# Substitutions in a minibinder against a nucleotidyl transferase domain protein

The target was a polymerase nucleotidyl transferase domain-containing protein from Ignavibacteriota.

Target sequence: MYSKENVETIIRSFLEAIQNEIHVDGVYLFGSYAKGTPSKYSDIDLAIVSRDFEGIRFFDRKRLIKYIVKVNTDIQLHPFKTDYFTTDDPFVEEIIRTGIRFN

Starting binder sequence: NLEEAKILLKQYLREFKNASNSERIYVLTDMAYFAQYSQDKSLENKAKKIKKSKATKKRLKKIIKKLIKKLEKKDSDLAKILIEIFKIMLKILQ

The two are predicted to dock like this:
């Protein structure tokens, strides 16, 4: 289980690692770490919003998985193409409402 | 590479565990794309069909069993790992 400070450091290291791969339009921590209820086995749920994503989750995750391996494998990546990241999607609305933005 | 593959598969299993049946269809679609890149182009066609499937527990079980059957025809370590993960997913659906 990571402290809040350690989670922030992991997120910023990941953002630095991907900065030359994609243009990042938004970054949100959500889930148990954002809510302050993490368990021993909790993932770091991280939404990455980018105009450079294809909008097919498999390909967008695959593009960035090498950076997760290098930085921290507890990062659970949730990619969103920027045009699809709208509050019309209840999941996106929840991320924006309850998450912590990091850029 | 195998390390990246294992991490991606771990993420799919974590997502499947916490997802609704509707969201589980998207997870299985992604895993069929993943299996295509590792094993067999015929699974690409399977992924396209999965995306259109009904999101019921009965249908999810059928999809997983069909993917296991196709993977059992392969002789690779990655196919064995995929089968193990799909068997865990079947237990979750029970």
């Amino acid at each position: 289980m990571y402290s809040k400070e350690n989670v922030e450091t992991i997120i910023r290291s990941f953002l630095e690692a991907i900065q030359n791969e994609i243009h990042v339009d938004g970054v949100y921590l959500f889930g148990s770490y954002a809510k302050g209820t993490p368990s021993k086995y909790s993932d770091i749920d991280l939404a990455i919003v980018s105009r450079d994503f294809e909008g097919i989750r498999f390909f967008d995750r695959k593009r960035l998985i090498k950076y997760i391996v290098k930085v921290n494998t507890d990062i659970q990546l949730h990619p969103f193409k920027t045009d699809y990241f709208t509050t019309d999607d209840p999941f996106v609305e929840e991320i924006i409402r309850t998450g912590i933005r990091f850029n | 590479n195998l390390e990246e593959a294992k991490i991606l598969l771990k993420q799919y299993l974590r997502e499947f565990k916490n997802a609704s049946n509707s969201e589980r269809i998207y997870v299985l679609t992604d895993m069929a794309y993943f299996a295509q890149y590792s094993q067999d182009k015929s699974l690409e066609n399977k992924a396209k069909k999965i995306k259109k499937s009904k999101a019921t527990k009965k249908r999810l079980k059928k999809i997983i069993k069909k993917l296991i059957k196709k993977l059992e025809k392969k002789d690779s370590d990655l196919a064995k790992i995929l089968i193990e993960i799909f068997k865990i997913m079947l237990k979750i659906l029970q």

However plausible, the structures and binding effects described here were predicted, not measured.

## Variant 1

The starting binder, serving as the parent sequence, received two substitutions in its first helix: E to H at position 4 and R to K at position 14. E4 had rested against target I65 and K66, while R14 had formed a salt bridge with target D43.

The calculation found little difference, and the parent sequence was kept. H4 touched the same residues and K14 preserved the salt bridge, which suggested that another long, positive side chain could stand in for arginine.

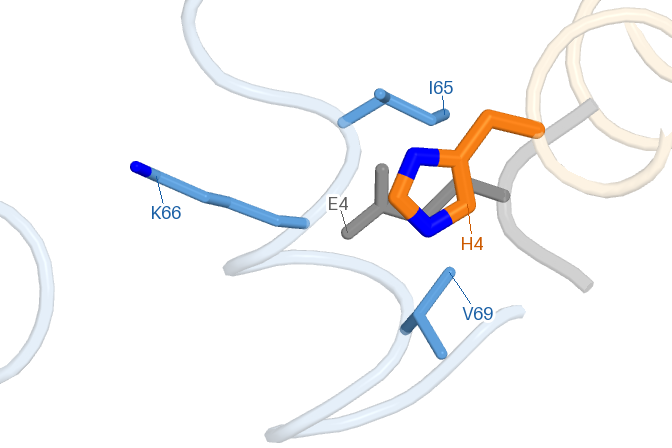
E to H at position 4, with the old side chain in gray, the new one in orange, and target I65, K66 and V69 in blue. The close-ups each come from a single predicted structure, whose polar contacts are dashed; some don't hold up in repeat predictions, and the text doesn't count them.

## Variant 2

The substitution was Y to I at position 26, in the binder's second helix, where tyrosine had only grazed target R57.

This variant was superior by the score and became the parent sequence. Isoleucine made equally little contact with R57, so the contacts did not explain the gain.

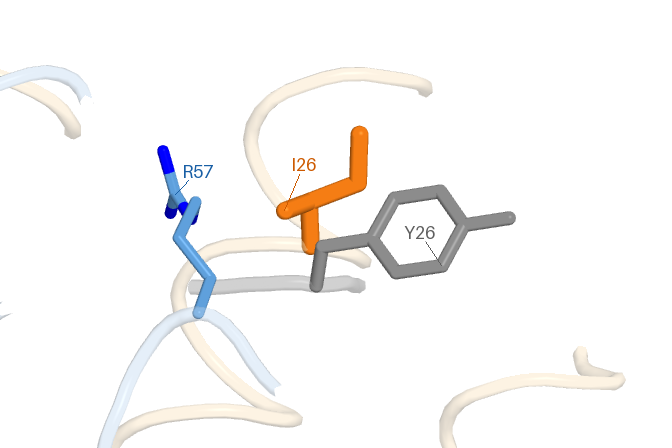
Y to I at position 26, beside target R57.

## Variant 3

This variant combined I to D at position 7 with D to E at position 30. In the first helix, I7 had lain against target I65, V69 and T73. In the second, D30 had touched target F58 and formed salt bridges with R57 and R61.

The pair was strongly disfavored by the calculation and was dropped. No reliable binding arrangement emerged. Putting a carboxylate against a largely hydrophobic patch may have been costly, but that effect could not be separated from lengthening the acid at position 30.

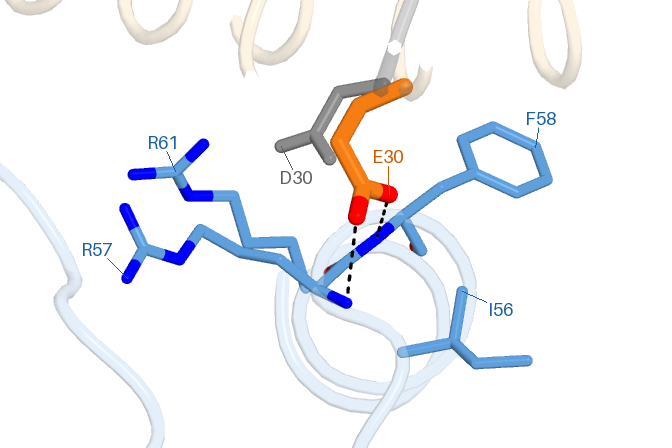
D to E at position 30, with target I56, R57, F58 and R61.

## Variant 4

Next came L to D at position 8 and Y to I at position 33. L8 had nestled among target F58, R61 and I65, while Y33 had met target I56 and F58 from the second helix.

The variant was expected to be a much weaker binder and was set aside. Its placement on the target was uncertain. Aspartate is costly to strip of water and isoleucine lacks a broad aromatic face, so either could have spoiled the fit around F58.

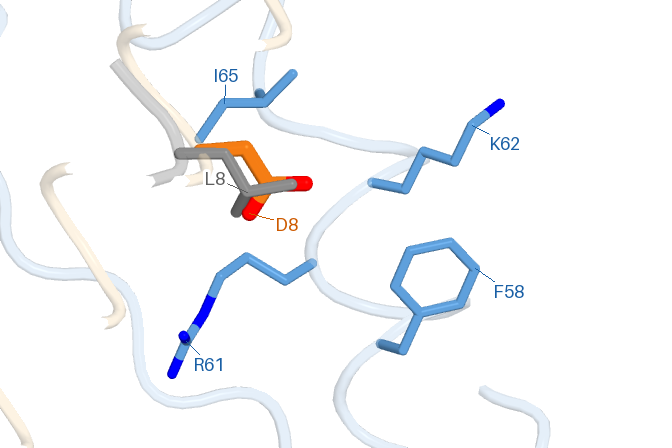
L to D at position 8, among target F58, R61, K62 and I65.

## Variant 5

The substitutions were E to L at position 4 and E to R at position 23. E4 had contacted target I65 and K66, whereas E23, in the second helix, had no consistent partner.

The calculation favored this variant, which became the parent sequence. L4 kept the same neighbors, and R23 reached target F91 despite approaching the positive charge of target R57. Binder Q11 also gained a hydrogen bond to the backbone of target L77, and binder I26 settled against R57. These additions may have helped, though neither substitution could be credited alone.

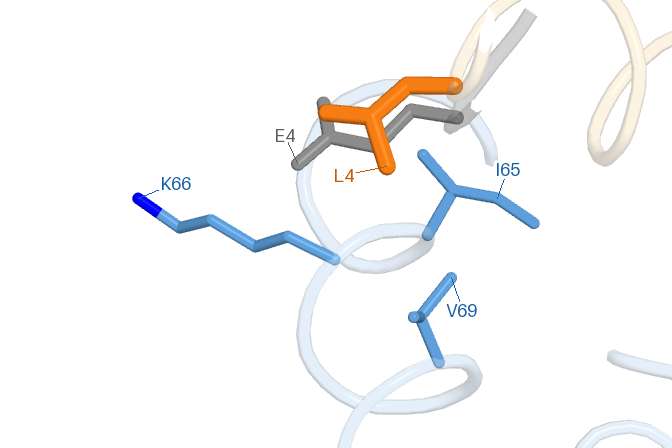
E to L at position 4, facing target I65, K66 and V69.

## Variant 6

Here R to E at position 14 accompanied Y to D at position 33. R14 had formed a salt bridge with target D43 and hydrogen bonds with Q76 and the T73 backbone. Y33 had leaned on target I56 and F58.

The result was inferior by the score and was not kept. E14 brought a negative charge close to D43, D33 only brushed I56, and binder L8 lost contact with target I65. Both repulsion and reduced hydrophobic contact were plausible causes.

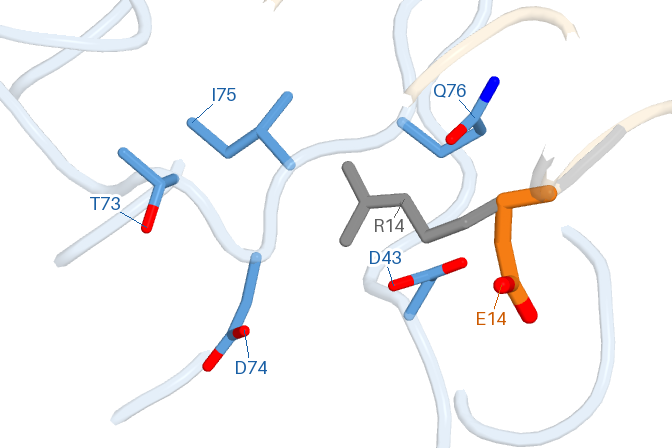
R to E at position 14, near target D43, T73 and Q76.

## Variant 7

Both substitutions lay in the second helix: D to W at position 30 and Y to V at position 33. D30 had paired with the charge of target R57 and touched F58, while Y33 had contacted target I56 and F58.

By the score, this variant was far inferior, and the parent sequence stayed. W30 still met F58 but could form no salt bridge, and V33 touched target F59 instead. Binder Y37 lost target F58 and K62, and binder I26 lost R57. New contacts from binder Q11 and R14 apparently could not offset this loosening along the second helix.

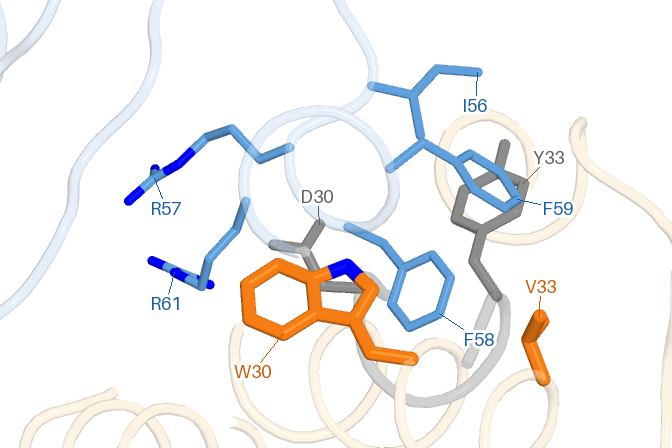
D to W at position 30 and Y to V at position 33, with target I56, R57, F58 and F59.

## Variant 8

This variant paired R to L at position 14 with D to E at position 30. R14 had made polar contacts with target D43, T73 and Q76, and D30 had engaged target R57 and F58.

Much weaker binding was predicted, so neither substitution was retained. L14 kept only a faint contact with Q76. E30 formed salt bridges with target R57 and R61 but left F58, as did binder Y37. Losing the arginine's polar contacts was a likely cost, although the longer acid may also have disturbed the fit.

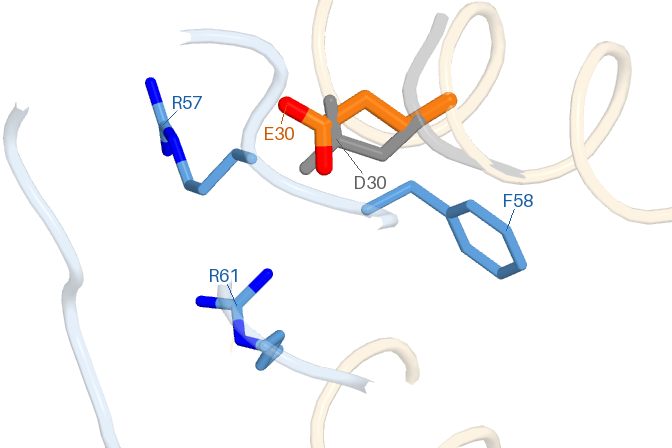
D to E at position 30, beside target R57, F58 and R61.

## Variant 9

The only substitution was I to A at position 7, where isoleucine had touched target I65 and V69.

The variant was about level with the parent sequence, which was retained. A7 still reached I65, and binder R14 gained a hydrogen bond to the backbone of target I75. A large side chain reaching V69 therefore seemed dispensable.

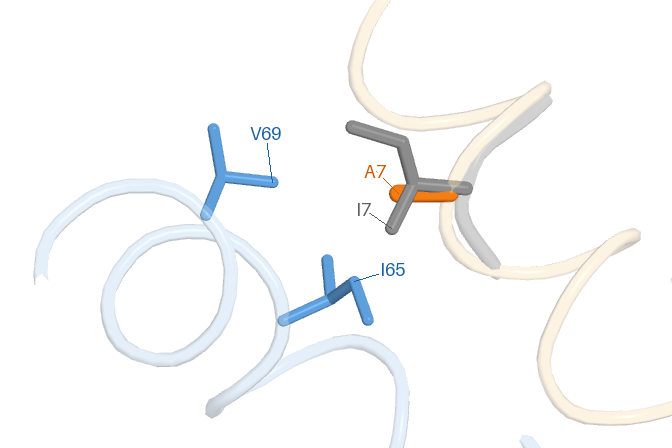
I to A at position 7, opposite target I65 and V69.

## Variant 10

With I to F at position 26, an aromatic ring replaced a branched side chain that had rested on target R57.

Predicted binding was essentially unchanged, and I26 stayed. F26 had no persistent target contact, while binder R23 no longer sat near the like charge of R57. These effects may have canceled, or both may have been minor.

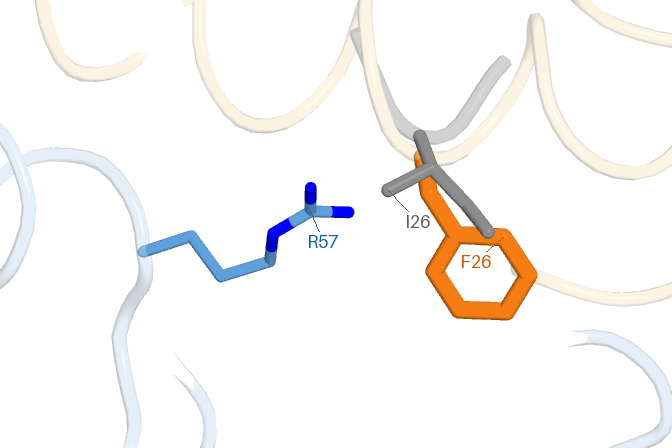
I to F at position 26, near target R57.

## Variant 11

The substitutions were R to N at position 14 and R to S at position 23. R14 had engaged target D43, T73 and Q76, and R23 had lain against target F91, close to R57.

The calculation strongly disfavored the variant, and it was discarded. N14 kept a hydrogen bond to Q76 but no salt bridge, and S23 had no lasting partner. Binder Y12 drew away from target R61, and binder I26 and D30 fitted less closely against R57. The shorter, neutral side chains seemed to loosen the wider interface, though their separate shares were unknown.

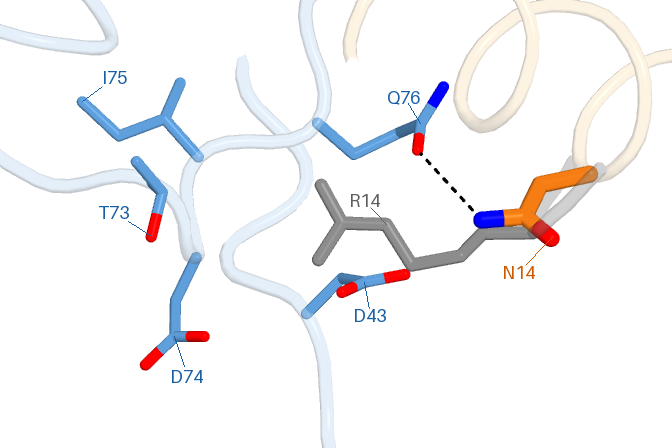
R to N at position 14, with target D43, T73 and Q76.

## Variant 12

This variant carried Q to I at position 11 and R to L at position 14. Q11 had touched target I65 and Q76 and hydrogen-bonded to the backbone of I75 and L77. One helical turn away, R14 had bonded with target D43, T73 and Q76.

It was far inferior by the score and went no further. I11 contacted target R61 and Q76, keeping a hydrogen bond from its own backbone to Q76, while L14 merely skimmed D43 and Q76. Hydrocarbon side chains cannot supply hydrogen bonds or salt bridges, which probably made this pair a poor match for such a polar surface.

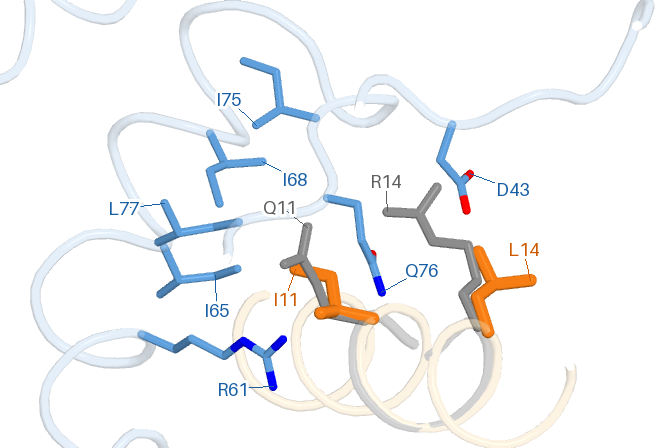
Q to I at position 11 and R to L at position 14, with target D43, R61, I75, Q76 and L77.

## Variant 13

Adjacent residues changed, R to T at position 14 and E to N at position 15. R14 had paired with target D43 alongside its hydrogen bonds, and E15 had formed salt bridges with target R57 and R61.

The variant was expected to bind much more weakly and was not adopted. The prediction could not place it reliably on the target. Removing complementary charges from acidic and basic sites at once was a likely explanation.

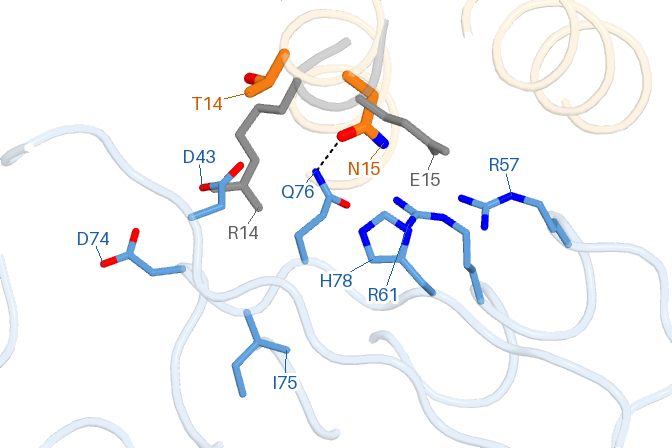
R to T at position 14 and E to N at position 15, near target D43, R57, R61 and Q76.

## Variant 14

In the second helix, R to L at position 23 came with F to E at position 34. R23 had touched target F91 near R57, and F34 had lain against target F58.

The calculation disfavored the pair, leaving the parent sequence in place. L23 only grazed R57. E34 still touched F58 and gained a salt bridge with target K62, but binder Y37 lost both of those residues. The new charge pair apparently did not repay the contacts given up.

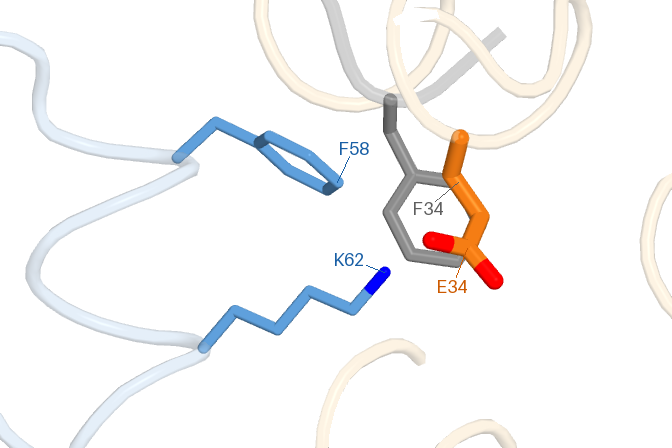
F to E at position 34, beside target F58 and K62.

## Variant 15

The substitution Q to N at position 11 kept the amide on a shorter side chain. Q11 had contacted target I65 and Q76 and bonded to the backbone of I75 and L77.

This variant was expected to be a stronger binder and became the parent sequence. N11 kept the hydrogen bonds to I75 and, through its own backbone, to Q76, but not the one to L77. Binder E15 now touched Q76 and binder Y37 hydrogen-bonded to target K62, although binder L4 lost I65. The shorter amide may have let its neighbors settle more comfortably.

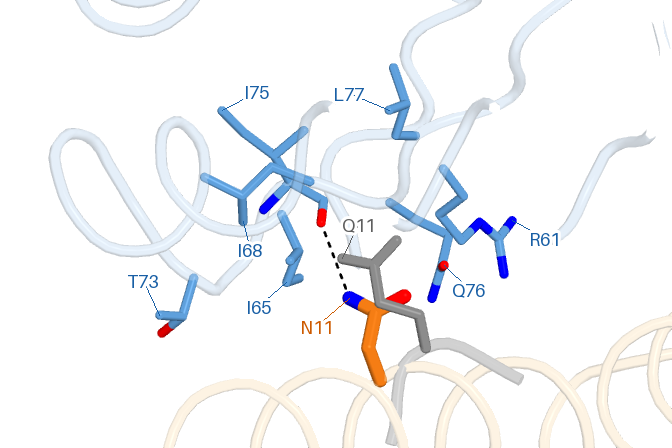
Q to N at position 11, among target I65, I75, Q76 and L77.

## Variant 16

This variant had I to D at position 26, where isoleucine had sat against target R57.

It was inferior by the score, so I26 remained. D26 made a backbone hydrogen bond to R57 but no salt bridge. Binder D30 gained a salt bridge with target R61, yet binder L8 lost target R61 and K62, and binder L4 lost target K66. A nonpolar residue seemed better suited here, despite the nearby arginine.

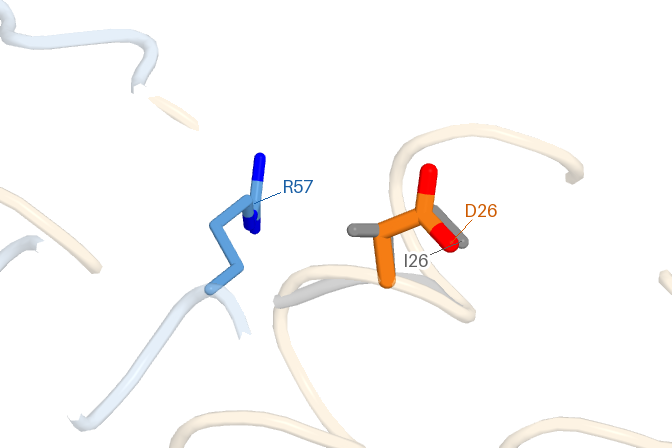
I to D at position 26, next to target R57.

## Variant 17

The first helix received Y to R at position 12 and E to R at position 15. Y12 had rested against target F58 and R61, while E15 had bridged target R57 and R61 and touched Q76.

The calculation heavily disfavored this variant, and it was dropped. No dependable complex was obtained. Both substitutions put positive charge near the target's arginines, making repulsion and lost salt bridges plausible causes.

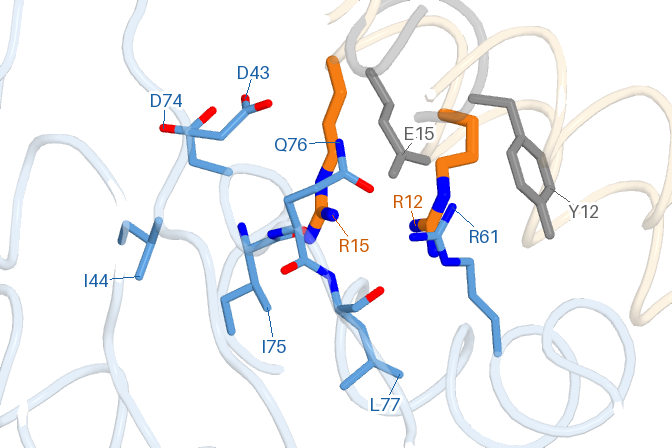
Y to R at position 12 and E to R at position 15, laid onto the parent sequence's pose, with target D43, R61 and Q76.

## Variant 18

The substitutions were L to E at position 4 and L to F at position 43. L4 had touched target K66, while binder L43, in the third helix, had no regular target contact.

The variant was far superior by the score and became the parent sequence. E4 contacted target I65 and K66, and F43 stayed out of the interface. Salt bridges appeared between binder R14 and target D74 and between binder D30 and target R61. Meanwhile, hydrogen bonds to the target backbone at T73 and I75 disappeared, as did binder E15's contact with target Q76. F43 may have adjusted the binder's internal packing, and E4 may have suited the positive K66, but neither was tested alone.

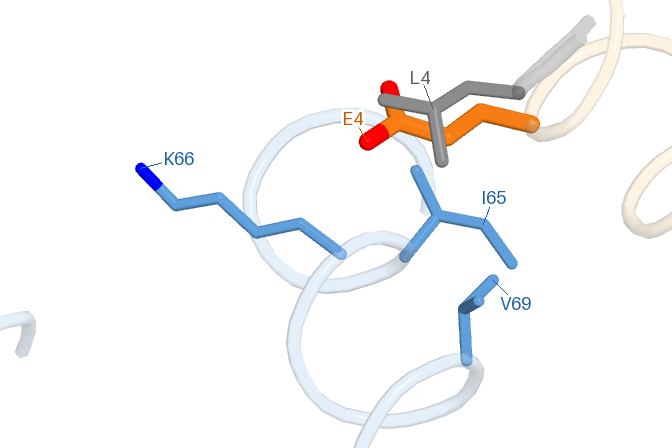
L to E at position 4, facing target I65, K66 and V69.

## Variant 19

Here I to E at position 26 was combined with F to Y at position 34. I26 had contacted target R57, and F34 had met target F58.

Much weaker binding was expected, and the variant was not kept. E26 scarcely reached R57, Y34 still touched F58, and binder R14 lost its salt bridge with target D74. The result echoed that of aspartate at position 26, although the added hydroxyl at position 34 could also have contributed.

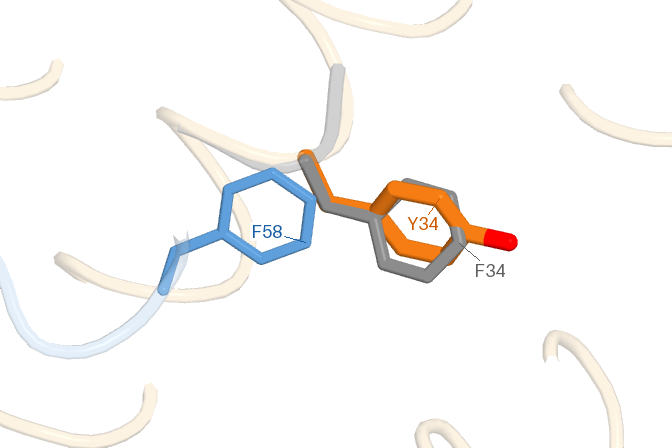
F to Y at position 34, beside target F58.

## The resulting design and the target's preferences

Variant 18 was the best overall, far superior to the start by the score and with a confidently predicted interface. It carried Q to N at position 11, E to R at position 23, Y to I at position 26 and L to F at position 43, with position 4 back at glutamate.

Final binder sequence: NLEEAKILLKNYLREFKNASNSRRIIVLTDMAYFAQYSQDKSFENKAKKIKKSKATKKRLKKIIKKLIKKLEKKDSDLAKILIEIFKIMLKILQ

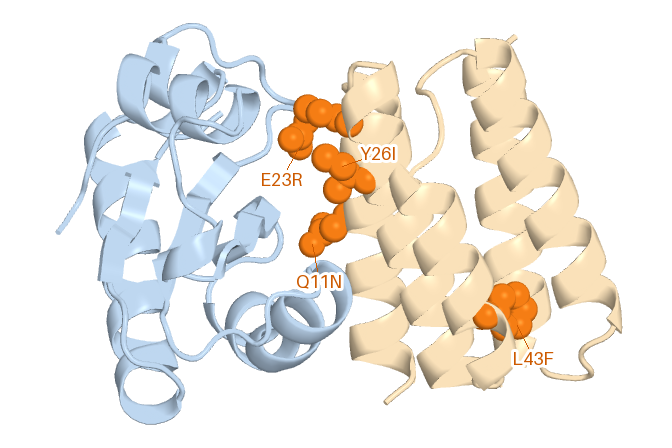
The final complex, with the target in pale blue, the binder in pale orange, and side chains that differ from the start as orange spheres.

The predictions favored hydrophobic and aromatic side chains over the target's helical surface: binder Y12, Y33, F34 and Y37 around target F58, and binder I7 and L8 against target I65. Position 7 tolerated alanine, and position 4 appeared to accept varied chemistry. A short amide was preferred at position 11, beside target Q76, and a nonpolar residue at position 26. Binder R23 and F43 were each favored only as part of a pair.

They also favored matched charges: a long, positive side chain at position 14 for target D43 and D74, and acids at positions 15 and 30 for target R57 and R61. An acid at position 26 was disfavored. So were variants that removed or reversed the matched charges, lengthened D30, put acids at positions 7 or 8, or stripped aromatic rings from around target F58, although those warnings all came from paired substitutions.